User: The target is bis(5'-nucleosyl)-tetraphosphatase (symmetrical), from unclassified Bacillota.

Target sequence: MDPAGLAAEVRRRVSPGRFAHVEGVVQAAAELARRWGVAEDKAVLAAWLHDVAKELPQDTLLKLAERFGIIFDDEMAHMPHLWHAPVGAELARREFGVGDPDVLAAVRHHPTGRAGMSPLERIVFLADLIEPGRSFPGVDELRRLSTEDLDAALLAAYDGLIRYVLDKGGLLHSDTVAARNEILLRRS

Starting nanobody: QVQLVESGGGSVQAGGSLRLSCAASGNISSIYTMGWFRQAPGKEREGVAALGTGVDFTYYADSVKGRFTVSLDNAKNTVYLQMNSLKPEDTALYYCAATTGQYGDNYDSVEEYDYWGQGTQVTVSA

Backbone model:
Amino acid sequence: MDPAGLAAEVRRRVSPGRFAHVEGVVQAAAELARRWGVAEDKAVLAAWLHDVAKELPQDTLLKLAERFGIIFDDEMAHMPHLWHAPVGAELARREFGVGDPDVLAAVRHHPTGRAGMSPLERIVFLADLIEPGRSFPGVDELRRLSTEDLDAALLAAYDGLIRYVLDKGGLLHSDTVAARNEILLRRS
Amino acid sequence: QVQLVESGGGSVQAGGSLRLSCAASGNISSIYTMGWFRQAPGKEREGVAALGTGVDFTYYADSVKGRFTVSLDNAKNTVYLQMNSLKPEDTALYYCAATTGQYGDNYDSVEEYDYWGQGTQVTVSA
Repeated sequence: MDPAGLAAEVRRRVSPGRFAHVEGVVQAAAELARRWGVAEDKAVLAAWLHDVAKELPQDTLLKLAERFGIIFDDEMAHMPHLWHAPVGAELARREFGVGDPDVLAAVRHHPTGRAGMSPLERIVFLADLIEPGRSFPGVDELRRLSTEDLDAALLAAYDGLIRYVLDKGGLLHSDTVAARNEILLRRS
Repeated sequence: QVQLVESGGGSVQAGGSLRLSCAASGNISSIYTMGWFRQAPGKEREGVAALGTGVDFTYYADSVKGRFTVSLDNAKNTVYLQMNSLKPEDTALYYCAATTGQYGDNYDSVEEYDYWGQGTQVTVSA
């Protein structure tokens, strides 16, 4: 599917505001890919598709997960706000013809990260948080770090995510903890 | 399912004050952020103020900083917008909104909010 066709299909699947966010992530992912030597075309593709399932109702996400053979473990079963990521990766594969496992992994893991993220996965995770439309507290510092030190930017992003979850008293996905610890172990 | 009901709108002279209330009911334990938006005739809905329901976080649009204060009464599940030093350009239909949110969400962006009230009119005369 050509770039214009991809954008048009994503536009049909999400609200105008979600589409503006996706466009911002595409821009940020392309810039980070160039900055850090990651395949730009793959970063752009993953960014276009990362939220393709975001606005599907929870009942629909659950039915698609069953149809696709996606198994939610105990953590994921209690975190329906994350279901769009693995379902979206399968939609990307089945309906958008994405065959690259790295692009699919970037979509699948974008909300939580994981230990062993590829450079592409790191770029997409970070781009989702720093795209130009974001205005949450701390985002400008995160943008600054992202151009200077990718590991420092990722660590700051995981710190923010973990603090947010703890402040809300919510379930903290174990992949986020593992991803953060991997960065710290690598720097020790 | 969350329901939001605004109250406290009305007419006031420039320089005056109003206090808006937004009572939340239903499945409110999942709400992370509540916000106030406004829409003047012929304009798009814009973010005014927001706060976290479980964290010490507030946001204000530049146009209202220093004049408006958002606060939360957890016992009543009610968010307030205290509007002081009102100007004619503050005239709008004011909406309460709520979202479950996630880290990184834009607190001033309409698309990030899942639940909306019906709105309450604020009119500020010169």

Advisor: All structures and binding effects here are computed, not measured.

User: What do G104Y and D105P do in CDR3?

Advisor: G104's backbone hydrogen-bonds to target R134, while D105 grazes target R134 and F136. The pair is predicted to be neutral, so the start remains the working design. Y104 trades the bond for packing against target F136 and Y164, but binder Y103 loses target G160 and Y164, perhaps cancelling any benefit.

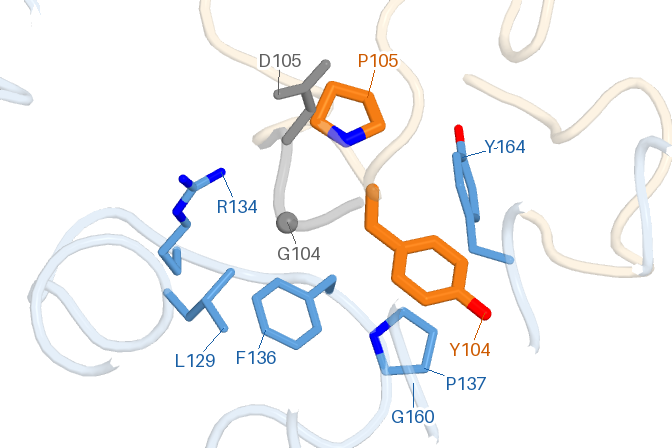
G104Y and D105P near target R134, F136 and Y164, with old side chains gray, new ones orange and target residues blue. The close-ups each come from a single predicted structure, whose polar contacts are dashed; the text goes by what most predictions agree on, which may be fewer bonds.

User: And Y32L in CDR1 with V55M in CDR2?

Advisor: Y32 rests against target Y164 and K168, and V55 against target D167. This is a predicted gain, and both are kept. L32 retains K168, while the longer M55 reaches D167 and K168. Binder T100 and Q102 also engage target H81, so the benefit may be partly indirect.

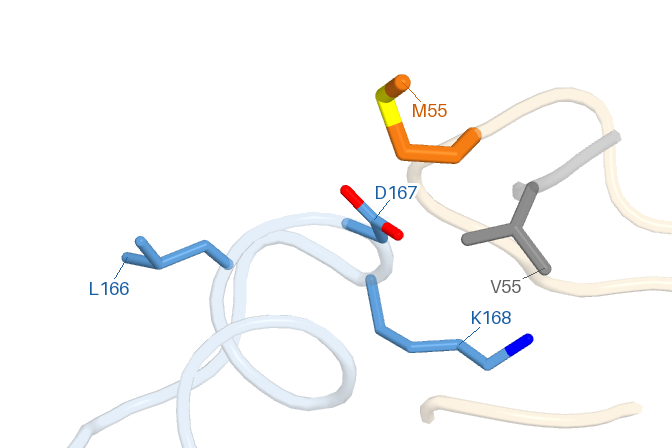
V55M beside target D167 and K168.

User: What about F57Y in CDR2 with D105F?

Advisor: F57 only brushes target K168, as D105 does target R134 and F136. The predicted loss is large, and neither is kept. No reliable binding arrangement emerges, and such faint contacts don't explain why.

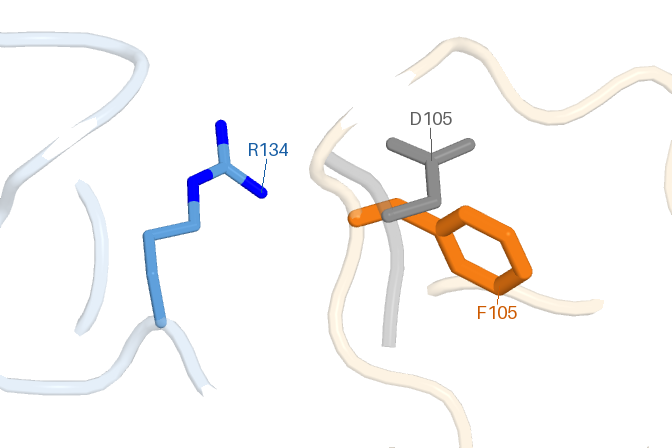
D105F beside target R134.

User: How about I31M in CDR1 with Y103W in CDR3?

Advisor: I31 has no consistent partner, while Y103 lies among target L129, F136, A157, G160, L161 and Y164. The pair is predicted to stabilize the complex greatly and joins the working design. W103 adds target L142, and M31 meets target Y164, V165, K168 and G170. Binder S30, L32 and T33 gain hydrogen bonds, though Q102 and N106 lose some. The larger ring probably fills the hydrophobic pocket better while flexible methionine covers its rim, but their contributions cannot be separated.

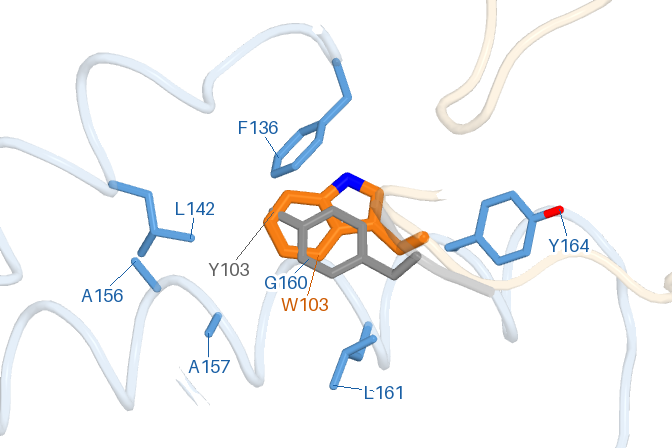
Y103W among target F136, L142, L161 and Y164.

User: What happens with S30E and E111D?

Advisor: In CDR1, S30 hydrogen-bonds to the target backbone at K168 and G169. In CDR3, E111 lies against target G17 and R18, its backbone bonding to R18. This variant is predicted to be strongly deleterious and is dropped. It cannot be placed confidently; glutamate lacks serine's donor hydroxyl, and aspartate may be too short.

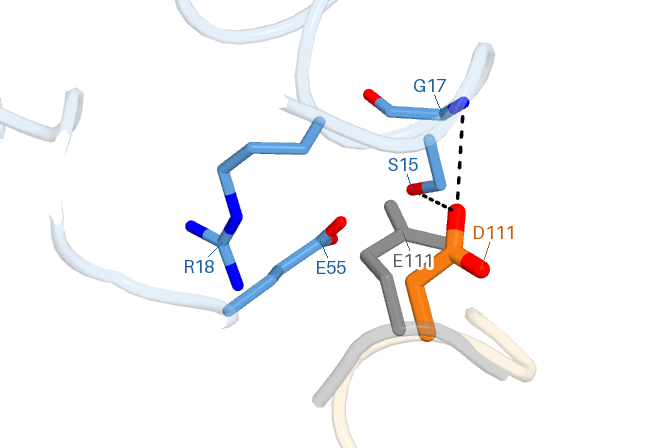
E111D near target G17 and R18.

User: And L32Y with G104P?

Advisor: Both old residues bond through their backbones, L32 to target K168 and G104 to target R134. A large predicted loss leaves the working design unchanged. The binding geometry is uncertain. Since the starting nanobody accommodates Y32, proline distorting CDR3 is the likelier cause.

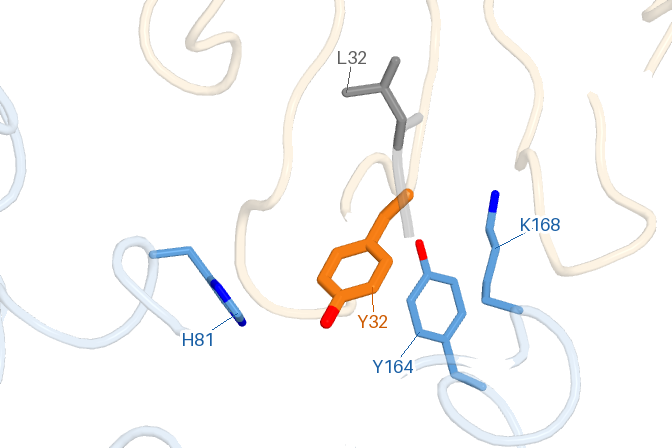
L32Y overlaid on the working design's pose, near target Y164 and K168.

User: What of Q102P and N106D in CDR3?

Advisor: Q102 leans on target H81, and N106 skims target E131 and G133 through S135. The pair is predicted to destabilize the complex severely and is discarded. No dependable pose results. Proline may strain the loop, and aspartate may repel E131.

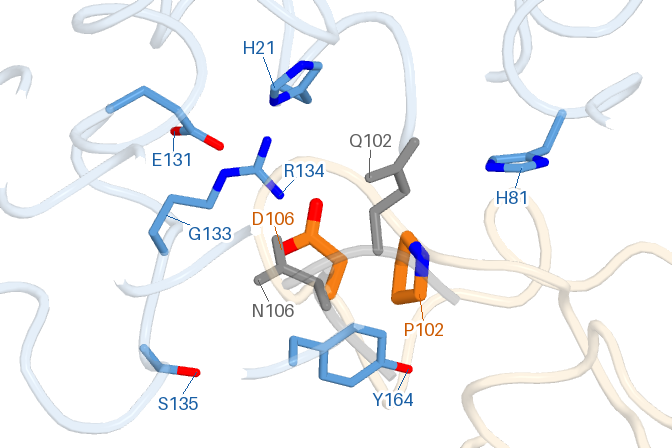
Q102P and N106D overlaid on the working design's pose, near target H81, E131 and R134.

User: Suppose Q102P accompanies L32Y instead?

Advisor: Q102 touches target H81, and L32's backbone bonds to target K168. The predicted loss is again large, so neither stays. No trustworthy structure emerges, and either replacement could be responsible.

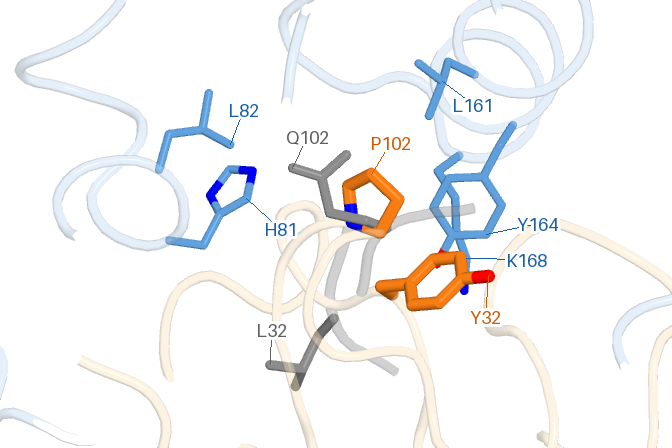
Q102P and L32Y overlaid on the working design's pose, near target H81 and K168.

User: And Q102P alone?

Advisor: This changes only the glutamine against target H81. It is predicted to be strongly deleterious and is rejected. With no credible pose here either, Q102P could account for the losses of both pairs containing it. Its rigid ring plausibly misaligns the neighboring binder W103.

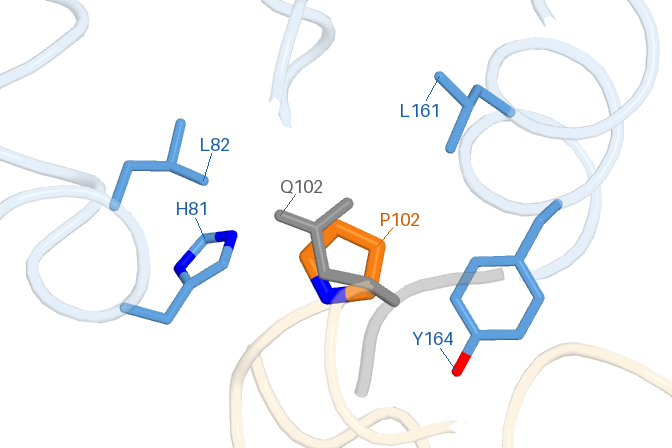
Q102P overlaid on the working design's pose, near target H81 and L82.

User: How do D105F and N106D fare together?

Advisor: D105 grazes target R134, and N106 the surrounding target loop. They bring a large predicted loss and are set aside. The binder's placement is unresolved. The old contacts explain little, though removing a negative charge near R134 may matter.

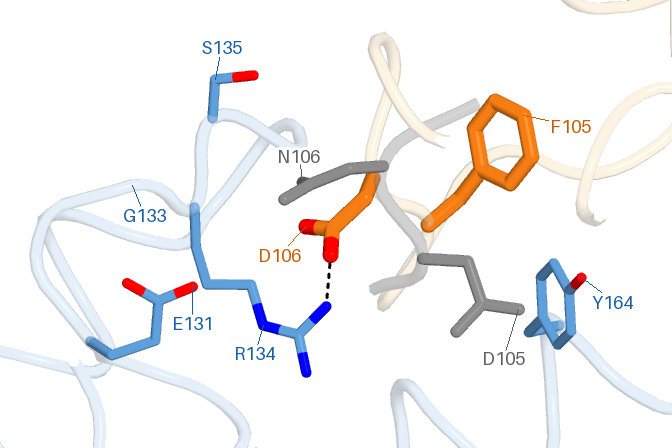
D105F and N106D near target E131, R134 and S135.

User: What does T100I do in CDR3?

Advisor: T100 sits against target H81. The replacement is predicted to be beneficial and enters the working design. I100 has the same partner, so contacts alone don't explain the gain; a larger nonpolar side chain may cover the histidine ring better.

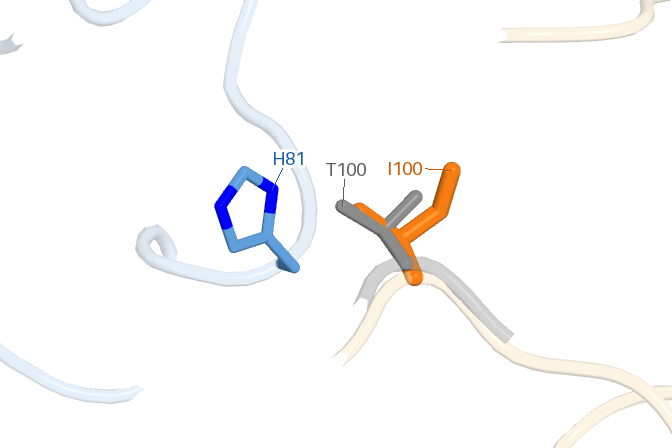
T100I beside target H81.

User: And S30T?

Advisor: S30 bonds to the backbone of target K168 and G169. The change is predicted to be neutral, so serine stays. T30 makes the same bonds, and binder T53 picks up target Y164. Retaining the hydroxyl probably suffices.

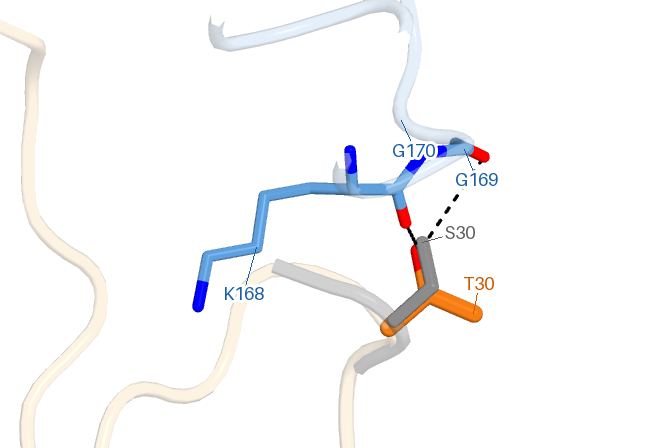
S30T beside target K168 and G169.

User: What about T33Y in CDR1 with G104Y?

Advisor: T33 hydrogen-bonds to target Y164 and K168, and G104's backbone to target R134. The variant is predicted to destabilize the complex sharply and is not adopted. It has no convincing pose. G104Y appears in an earlier neutral pair, suggesting crowding by Y33, although the surrounding binder residues now differ.

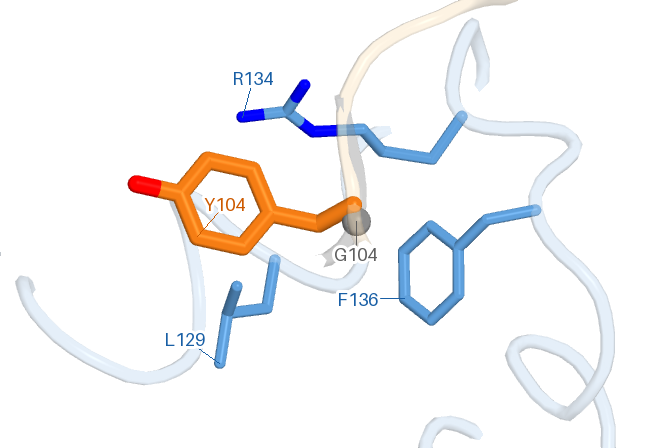
G104Y near target L129, R134 and F136.

User: How about W103V with D105Y?

Advisor: W103 fills the hydrophobic pocket, and D105 now forms a salt bridge with target R134. The predicted loss is large, and both are dropped. The complex cannot be modelled reliably. Valine probably underfills the pocket, while tyrosine forfeits the charge pairing.

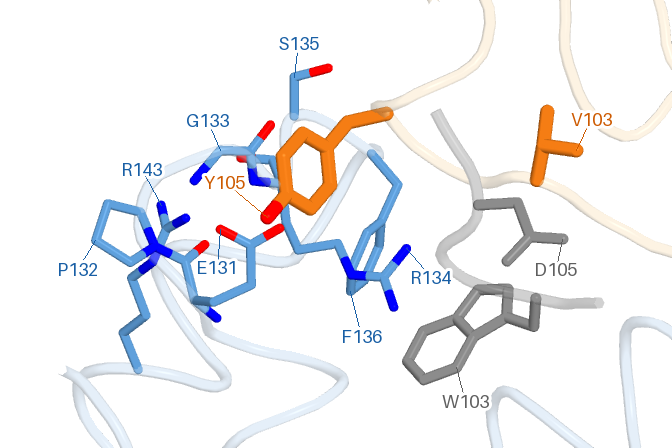
W103V and D105Y overlaid on the working design's pose, near target R134 and F136.

User: And G104E with Y107T in CDR3?

Advisor: G104's backbone bonds to target R134, and Y107 hydrogen-bonds to target Y164. This pair is predicted to be strongly deleterious, so the working design stands. No clear binding mode emerges. Glutamate may put charge beside the nonpolar pocket, and threonine may not reach Y164.

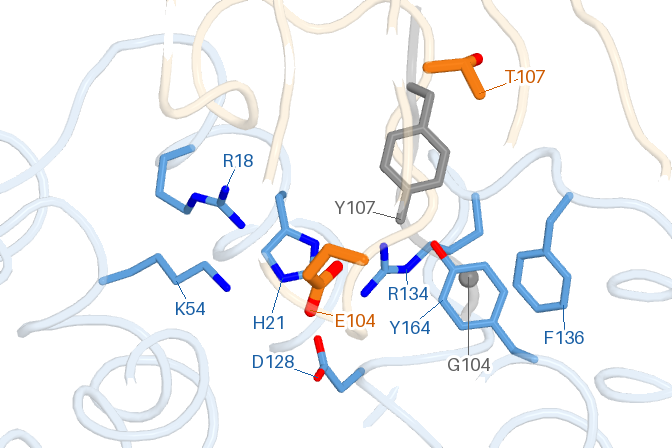
G104E and Y107T near target R134, F136 and Y164.

User: Which design is best overall, and what does this target want?

Advisor: The best carries I31M, Y32L, V55M, T100I and Y103W, a large predicted gain over the start, with a confidently modelled interface: QVQLVESGGGSVQAGGSLRLSCAASGNISSMLTMGWFRQAPGKEREGVAALGTGMDFTYYADSVKGRFTVSLDNAKNTVYLQMNSLKPEDTALYYCAATIGQWGDNYDSVEEYDYWGQGTQVTVSA

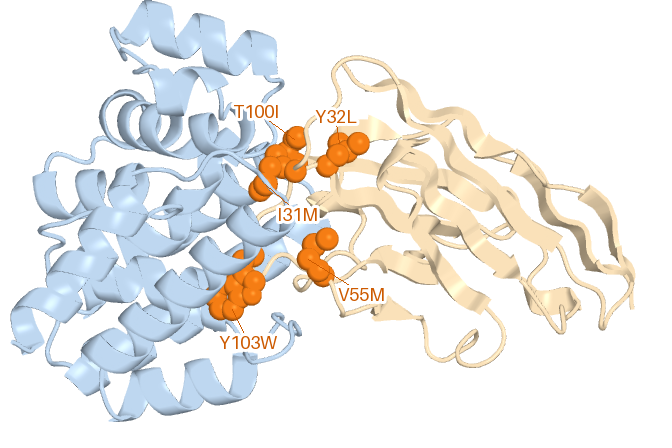
The final complex, with the target pale blue, the binder pale orange and side chains differing from the start as orange spheres.

The predictions favor a large aromatic at binder 103, in the target pocket around F136, L142 and L161, together with a flexible nonpolar residue at binder 31 against target Y164 and V165. Binder 100 suits a hydrophobic side chain against target H81, the only gain isolated to one replacement.

Around this core, they favor keeping polar links: small hydroxyl residues at binder 30 and 33 near target K168, binder Y107 bonded to target Y164, and acidic binder D105 and E112 paired with target R134 and R18, respectively.

They disfavor proline at binder 102 most clearly. Paired replacements also caution against shrinking binder 103, enlarging 33, or placing aromatics at 105, aspartate at 106, and proline or glutamate at 104.